# Tuning an antibody Fv against a Marinobacterium monooxygenase family protein

The target was an antibiotic biosynthesis monooxygenase family protein from Marinobacterium, possibly a single domain of it, and the binder was an antibody Fv.

Target sequence: MYARHLTFRSTPDNRPEIEAFAGEVYAFFQTLDGFVSVVFGVSEDETEYGSFSLWDTREAAENAGRRAGEEIATRHKRVMMTKAEVKYFEAFSPAQLNRRD

Starting design: VH: DVQLQESGPSLVKPSQTLSLTCSVTGDSSSYLIWSWIRKFPGNRLEYMGYVVGNKPGFYNPSLKSRISITRDTSKNQYYLDLNSVTTEDTATYYCANFNSDYWGQGTLVTVSA VL: DIVLTQSPATLSVTPGNSVSLSCRASQSVRMLLHWYQQKSHESPRLLIKYAKKLESGIPSRFRGRGRGTRFRLSINSVETEDFGMYFCQQLFSQLKTFGGGTKLEIK

Predicted starting complex, target first:
């Protein structure tokens, strides 16, 4: 499994639009093969926003990021005040996290 | 700007399938997610669900066994199919984008024997 | 389901006076709440998005505020064209529920 970490900077006033944008991204990710999960986050001062998404393969994660950039993010460029920084991580889990409670 | 317009029958008999079309015009190519909403007599609004690209997105659980929302990206249209209608499905049906910035004018559908 | 409770159900006001409409959510929707006006035989018109952002073309006498579970729509100096139904909608969940509405009518 691979994780995709995306961050960008914005403002506190943009937070509601960014949260709505994240909802659109989530609805889109749910339709993609290989999607496992996503968490969206914001820094305490509300100036940095991002996501951490989990995918079956690196290719799935890269495809999802490319399509979300082209098909969703283009309508929200005004709230993405910096170029998105994207990193990929090979995911690993301790045995305890594989338990489903 | 995006414009939405509902079309379809105004009268449907009980047990039939209600089928509506939403035609999207204007600068709509960058919008991926489209929804249906209905308003019952007495001014109650109900969110019905949405389609994501050409794949099912979400359906209101109260309608899940009866509802289908589909999209033809080549025609810039998306569709509502509601099976096995009853008189309780009489409503004004609206199409809208995902965050409801744009609404169609609405179409009244009456379900009557 | 997230339930939105609007109050009052009906509000009678003389033009020129100010009013405030309430929308309460059964759980936090943060600021993902829209306000709509709907007049007879028209589609809903977006007034306020994201709790407080005035939509383009909407008069500045309209103001939204709140976050979490409690939201208000204020109309300063009501004008005759303001009478009609007002709805709130939350966009926090997949099932984007609406409030039951407030009818604003002439006193």
């Amino acid at each position: 499994m691979y994780a995709r970490h995306l961050t960008f900077r914005s403002t506190p006033d943009n937070r509601p639009e960014i949260e709505a944008f994240a909802g659109e991204v989530y609805a889109f990710f749910q339709t993609l093969d290989g999607f496992v999960s996503v968490v969206f986050g914001v820094s305490e001062d509300e100036t940095e926003y991002g996501s951490f998404s989990l995918w079956d393969t690196r290719e799935a994660a890269e495809n999802a990021g490319r399509r979300a950039g082209e098909e969703i993010a283009t309508r929200h460029k005004r709230v993405m005040m910096t170029k998105a920084e994207v990193k990929y991580f090979e995911a690993f889990s301790p045995a305890q996290l594989n338990r489903r409670d | 700007d995006v414009q939405l317009q509902e079309s379809g029958p105004s009268l449907v008999k009980p047990s039939q399938t209600l089928s509506l079309t939403c035609s999207v015009t204007g600068d709509s190519s960058s919008y991926l997610i489209w929804s249906w909403i209905r308003k019952f007599p007495g001014n109650r609004l109900e969110y019905m669900g949405y389609v994501v690209g050409n794949k099912p997105g979400f359906y209101n659980p109260s309608l899940k066994s009866r509802i289908s929302i589909t999209r033809d990206t080549s025609k810039n249209q998306y569709y509502l199919d509601l099976n096995s209608v009853t008189t309780e499905d009489t409503a004004t049906y609206y199409c809208a984008n995902f965050n409801s910035d744009y609404w169609g004018q609405g179409t009244l559908v009456t379900v009557s024997a | 389901d997230i339930v939105l409770t609007q109050s009052p159900a009906t509000l009678s006001v003389t033009p020129g006076n100010s009013v405030s409409l309430s929308c309460r959510a059964s759980q936090s929707v943060r600021m993902l709440l829209h306000w709509y006006q709907q007049k007879s035989h028209e589609s809903p018109r977006l007034l306020i998005k994201y709790a407080k952002k005035l939509e383009s073309g909407i008069p500045s006498r309209f103001r939204g505020r709140g976050r979490g579970t409690r939201f208000r729509l204020s109309i300063n100096s009501v004008e005759t064209e303001d009478f009609g139904m007002y709805f709130c909608q939350q966009l926090f969940s997949q099932l984007k529920t609406f409030g039951g509405g407030t009818k604003l009518e002439i006193k």

All structures and binding effects described here were computed, and none has been tested by experiment. Residues are numbered sequentially along each chain, not by an antibody scheme.

The starting design sat on a helical face of the target. From the light chain, Met31, Leu32 and Tyr50 gathered around target Pro16, Arg30 formed a salt bridge with target Glu19, and Gln94 hydrogen-bonded to target Gln30. Heavy Ile33, Tyr50, Val52, Lys55 and Phe98 lay along the target from Gly23 to Thr31. Heavy Leu32 bridged target Phe28 and Ile72, while heavy Ser30 and Tyr31 met target Arg75.

## 1. Light Y50Q

Light Y50Q was computed to be strongly unfavorable. The tyrosine, in CDR-L2, had rested against target Pro16, Glu17 and Ala20, and with glutamine the model found no reliable binding arrangement. Glutamine can form hydrogen bonds but lacks a broad, flat face, which this patch may have needed.

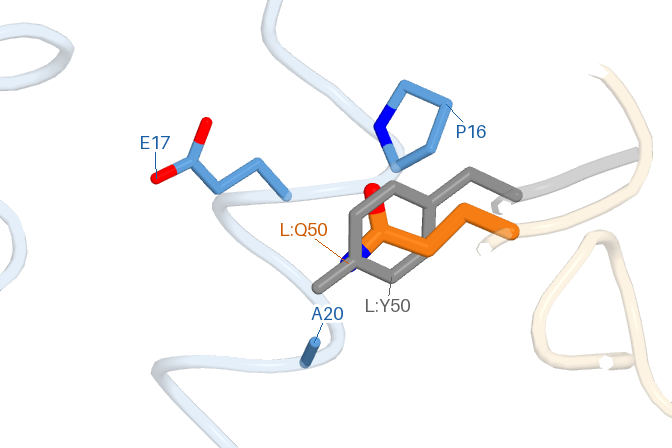
Light Y50Q, with the old side chain in gray, the new one in orange, and target Pro16, Glu17 and Ala20 in blue. These views use one predicted model apiece and draw its polar contacts as dashes; the discussion ignores those that don't recur across predictions.

## 2. Light Y50A

With light Y50A, predicted affinity fell far below that of the starting design. The Fv could no longer be placed with confidence. Alanine adds neither bulk nor charge, so the likely cause was simply the loss of the ring covering target Pro16, Glu17 and Ala20.

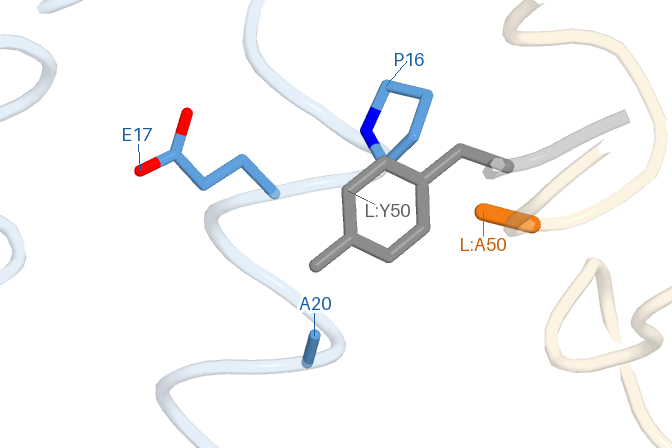
Light Y50A beside target Pro16, Glu17 and Ala20.

## 3. Heavy I33L and V52F, light Y50R

The mutant combining heavy I33L, heavy V52F and light Y50R was much less likely to bind, by the model. Heavy Ile33 in CDR-H1 had touched target Glu24, and heavy Val52 in CDR-H2 had met target Phe28 and Thr31. No dependable complex emerged to show new contacts. Losing the light-chain ring was a plausible cause, but the heavy mutations could also have contributed.

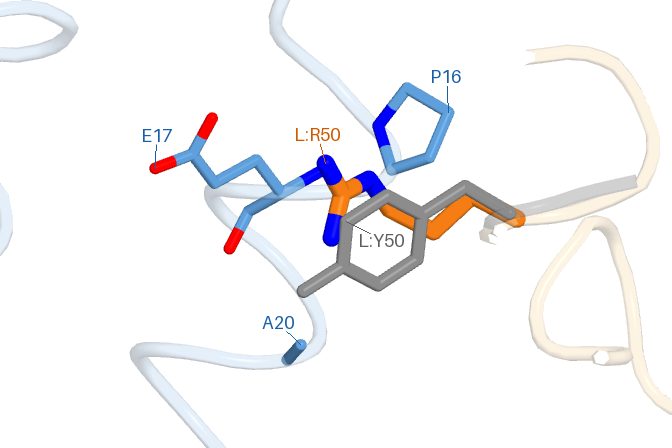
Light Y50R laid onto the earlier design's pose, with target Pro16, Glu17 and Ala20.

## 4. Heavy N99E

Predicted affinity fell with heavy N99E. The CDR-H3 asparagine had only grazed target Ala20 and Glu24, whereas glutamate put a negative charge close to that same Glu24. Repulsion was the likely cost: even a residue with little direct contact can be sensitive to nearby charge.

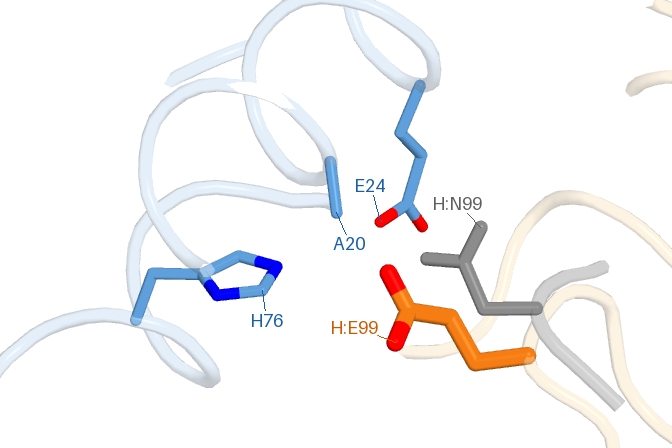
Heavy N99E with target Ala20, Glu24 and His76.

## 5. Heavy S30G and F98I, light Y50D

Together, heavy S30G, heavy F98I and light Y50D were computed to be highly unfavorable. Heavy Ser30 in CDR-H1 had made a backbone hydrogen bond to target Arg75, and heavy Phe98 in CDR-H3 had covered target Gly23, Glu24 and Ala27. The mutant's placement was uncertain. A looser loop, the loss of two rings and an acid near target Glu17 were all possible causes that could not be separated.

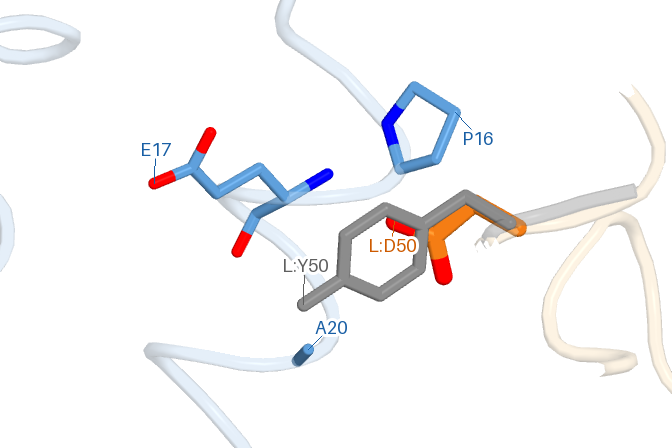
Light Y50D superimposed on the earlier design's pose, near target Pro16, Glu17 and Ala20.

## 6. Heavy Y31L

Heavy Y31L left predicted affinity about the same. Leucine leaned on target Arg75 as the CDR-H1 tyrosine had, suggesting that this contact did not require a ring. Elsewhere, light Lys53 came near target Arg78, another positive charge. The starting design remained the best design so far.

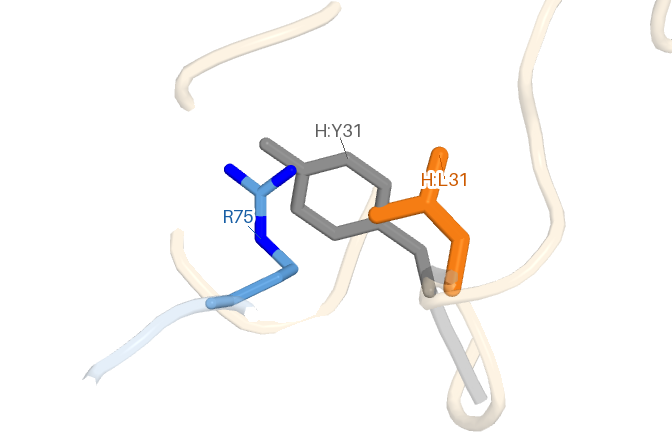
Heavy Y31L next to target Arg75.

## 7. Light Y50F

With light Y50F, predicted affinity rose, making this the best design so far. Phenylalanine kept the contacts with target Pro16, Glu17 and Ala20, and light Lys53 again approached target Arg78. These contacts did not explain the gain. One possibility is that the ring did the useful packing, while the tyrosine hydroxyl was partly shielded from water without a good partner.

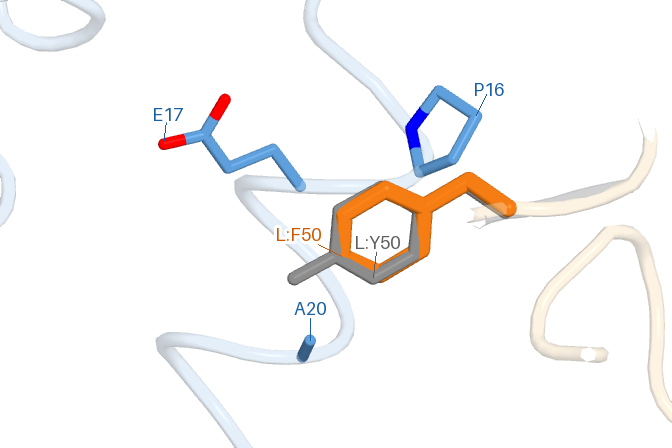
Light Y50F against target Pro16, Glu17 and Ala20.

## 8. Light R30K, L32N and F50T

Light R30K, L32N and F50T sharply lowered predicted affinity relative to mutant 7. In CDR-L1, Arg30 had paired with target Glu19, though it also lay near target Arg15, and Leu32 had contacted target Pro16, Glu19 and Ala20. The model could not settle on a complex. Lysine preserved the charge, so the two swaps from nonpolar to polar side chains were the likelier causes, although neither was tested alone.

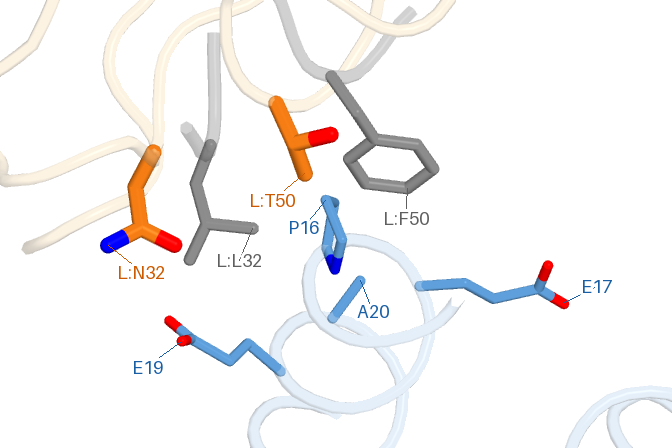
Light F50T and L32N with target Pro16, Glu17, Glu19 and Ala20.

## 9. Heavy S30Q, Y31F and D101E

The combination of heavy S30Q, Y31F and D101E was computed to be favorable, and all three joined light Y50F in the best design so far. Heavy Gln30 kept the backbone hydrogen bond to target Arg75, and both it and heavy Phe31 lay against that arginine. Heavy residue 101, in CDR-H3, had no lasting target contact before or after. The unchanged contacts revealed neither why the mutant improved nor which mutation mattered.

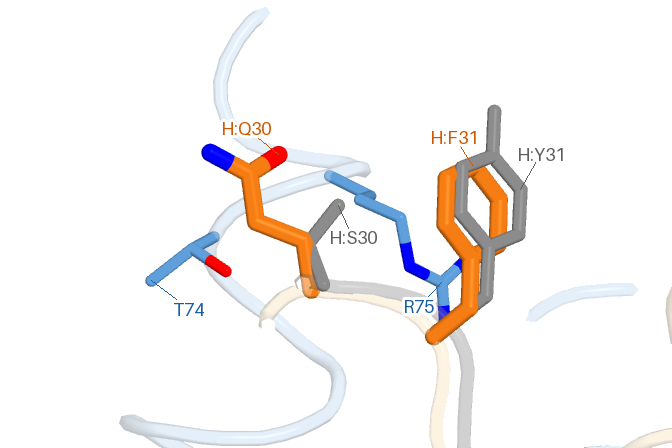
Heavy S30Q and Y31F beside target Thr74 and Arg75.

## 10. Heavy Y50I

Heavy Y50I made the Fv more likely to bind, by the model, and was carried forward into the best design so far. The CDR-H2 tyrosine had pressed against target Ala27, which isoleucine only brushed. Reduced contact does not itself explain a gain, though the smaller nonpolar side chain may have eased crowding.

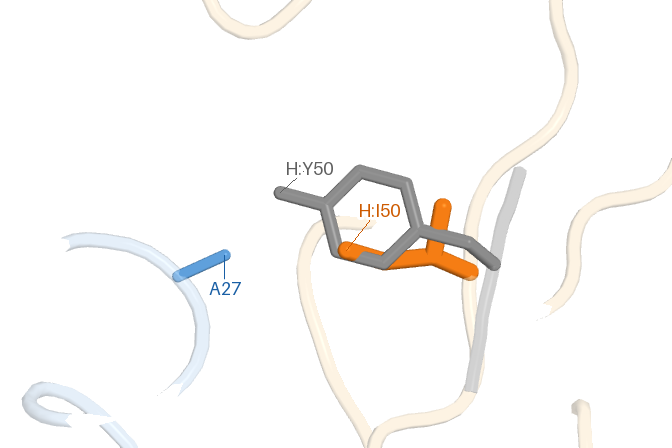
Heavy Y50I near target Ala27.

## 11. Heavy F98Q

Heavy F98Q sent predicted affinity far below that of mutant 10. The ring had spanned target Gly23, Glu24 and Ala27, but glutamine scarcely reached Glu24, and light Leu32 lost touch with target Ala20. A new contact from heavy Val52 to target Ala27 and a hydrogen bond from heavy Asn99 to target Glu24 did not compensate. Glycine and alanine leave a shallow stretch on a helix, which a flat ring probably covered better than a flexible amide.

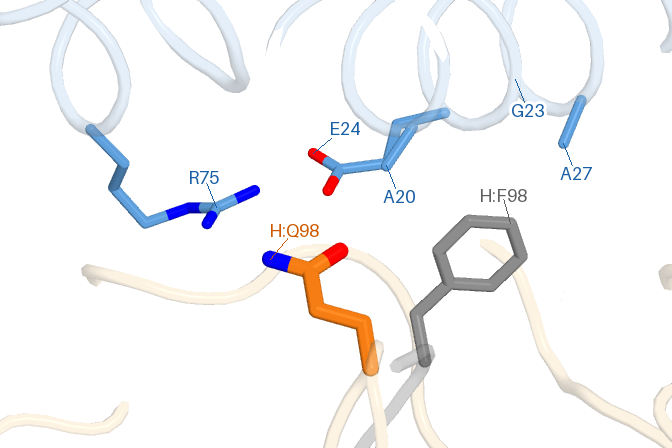
Heavy F98Q with target Ala20, Gly23, Glu24, Ala27 and Arg75.

## 12. Heavy L32F

Heavy L32F was computed to be roughly neutral and was not kept. In the best design so far, this CDR-H1 leucine touched target Phe28, Glu71 and Ile72. Phenylalanine retained Phe28 and Glu71 but lost Ile72, so the site appeared to accept a larger hydrophobic group without benefiting from it.

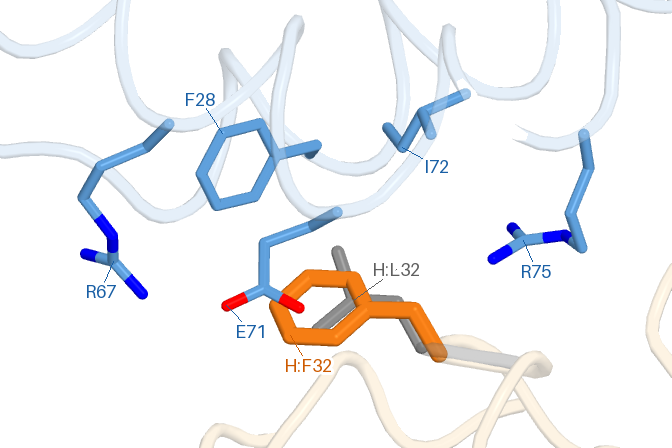
Heavy L32F among target Phe28, Arg67, Glu71, Ile72 and Arg75.

## 13. Heavy V52N and F98D, light F50W

With heavy V52N, heavy F98D and light F50W, the model judged binding far less likely. It gave no trustworthy arrangement of the two proteins. Asparagine made the position facing target Phe28 and Thr31 polar, aspartate replaced a ring beside target Glu24 with a like charge, and tryptophan may have been too large at target Pro16. Any of these could have hurt, so the effect of tryptophan alone stayed unknown.

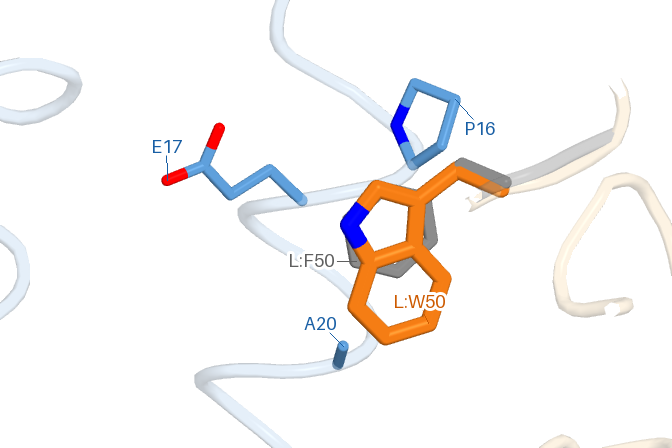
Light F50W placed on the earlier design's pose, with target Pro16, Glu17 and Ala20.

## 14. Heavy V52I

Heavy V52I was computed to be unfavorable. Isoleucine kept valine's contacts with target Phe28 and Thr31 and also reached target Ala27, but heavy Phe98 lost its own contact with that alanine. The extra carbon may have displaced a more useful neighbor, which shows why a new contact must be weighed against changes around it.

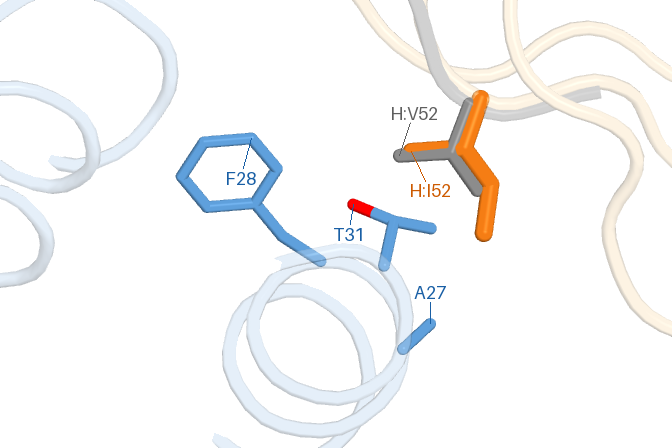
Heavy V52I with target Ala27, Phe28 and Thr31.

## 15. Heavy F31Y and I50E, light M31Y

When heavy F31Y, heavy I50E and light M31Y were combined, predicted affinity fell steeply. The restored heavy Tyr31 still met target Arg75, and light Tyr31 still met target Pro16, but heavy Glu50 made no persistent target contact. Elsewhere, heavy Leu32 parted from target Glu71, heavy Phe98 from target Ala27, and light Leu32 from target Ala20. Such scattered losses suggested a shift across the interface, which could not be assigned to one mutation.

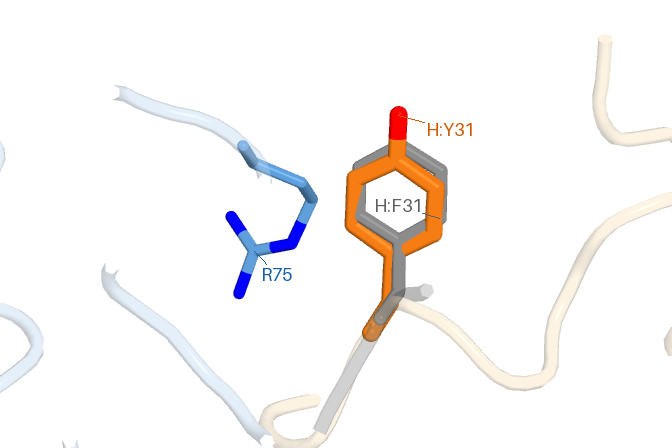
Heavy F31Y beside target Arg75.

## 16. Light F50R

Light F50R left the Fv much less likely to bind, by the model. Without the ring over target Pro16, Glu17 and Ala20, no convincing complex was found. Arginine could in principle pair with target Glu17, but an opposite charge was apparently no substitute for aromatic packing.

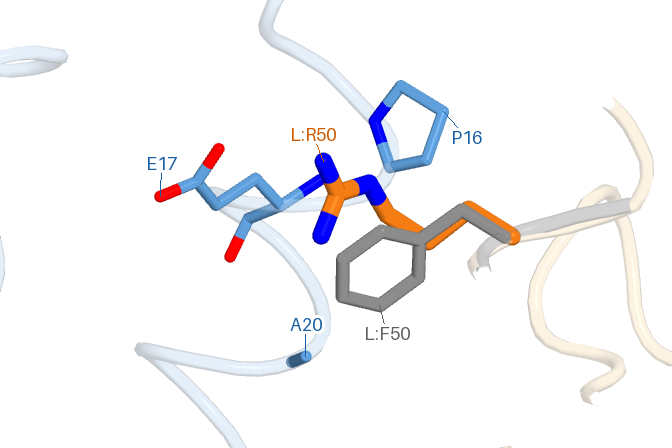
Light F50R overlaid on the earlier design's pose, with target Pro16, Glu17 and Ala20.

## 17. Light R30I

Light R30I reduced predicted affinity. Isoleucine still touched target Glu19 but could not form arginine's salt bridge with it. Because the packing survived, the charge pair was probably the valuable part of this contact.

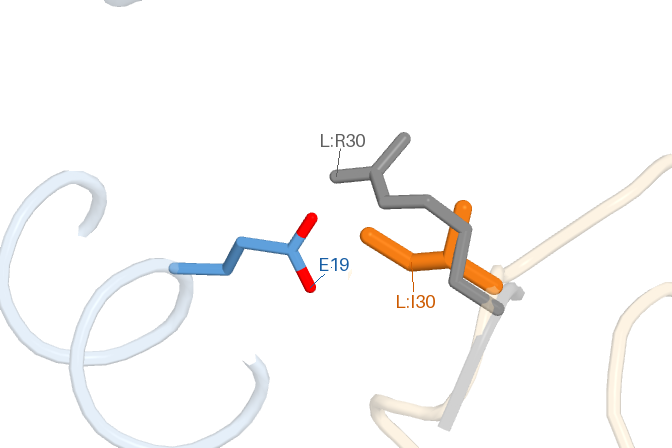
Light R30I next to target Glu19.

## 18. Light M31I

Light M31I was computed to be very unfavorable. The CDR-L1 methionine had rested on target Pro16, and the mutant could not be positioned reliably. Both side chains are hydrophobic, but isoleucine branches next to the backbone and may have fitted poorly where flexible methionine could adapt.

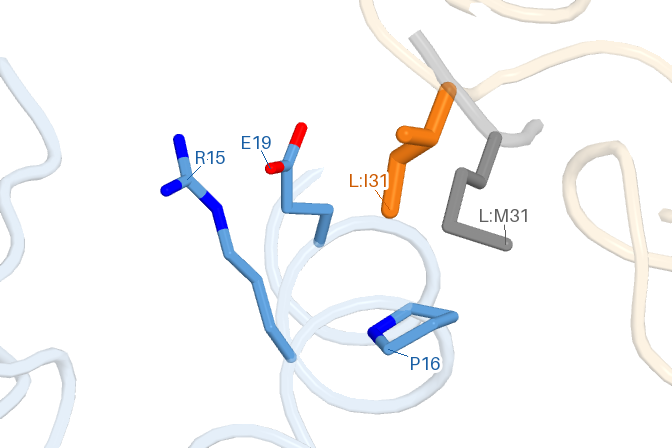
Light M31I with target Arg15, Pro16 and Glu19.

## The final design

Mutant 10 was the best design overall, with predicted affinity far above that of the start. It carried heavy S30Q, Y31F, Y50I and D101E together with light Y50F.

Final sequence: VH: DVQLQESGPSLVKPSQTLSLTCSVTGDSSQFLIWSWIRKFPGNRLEYMGIVVGNKPGFYNPSLKSRISITRDTSKNQYYLDLNSVTTEDTATYYCANFNSEYWGQGTLVTVSA VL: DIVLTQSPATLSVTPGNSVSLSCRASQSVRMLLHWYQQKSHESPRLLIKFAKKLESGIPSRFRGRGRGTRFRLSINSVETEDFGMYFCQQLFSQLKTFGGGTKLEIK

Its interface was modeled with confidence and retained most of the original packing, though not the hydrogen bonds from heavy Lys55 and light Gln94. Light Lys53 formed a salt bridge with target Glu17 while lying close to target Arg78.

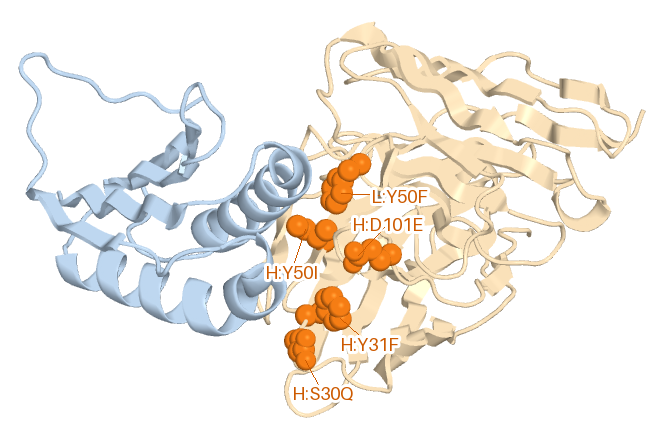
The whole final complex, with the target in pale blue, the binder in pale orange, and side chains that differ from the start as orange spheres.

## What this target wants from a binder

The predictions favored aromatic rings at two positions: light 50, over target Pro16, Glu17 and Ala20, and heavy 98, over target Gly23, Glu24 and Ala27. Phenylalanine was the best residue tried at both. Nearby, they favored light Arg30 paired with target Glu19 and flexible light Met31 on target Pro16. Light Leu32 and heavy Ile33 added nonpolar packing but were never varied alone.

Around target Ala27, modest size was preferred, with isoleucine over tyrosine at heavy 50 and valine over isoleucine at heavy 52. The region toward target Arg75 was more tolerant, accepting leucine or an aromatic residue at heavy 31 and 32, while serine and glutamine at heavy 30 both kept the backbone hydrogen bond.

The predictions argued against replacing either key ring with a small, polar or charged side chain, placing an acid near target Glu24, removing the salt bridge to target Glu19, or putting isoleucine at light 31.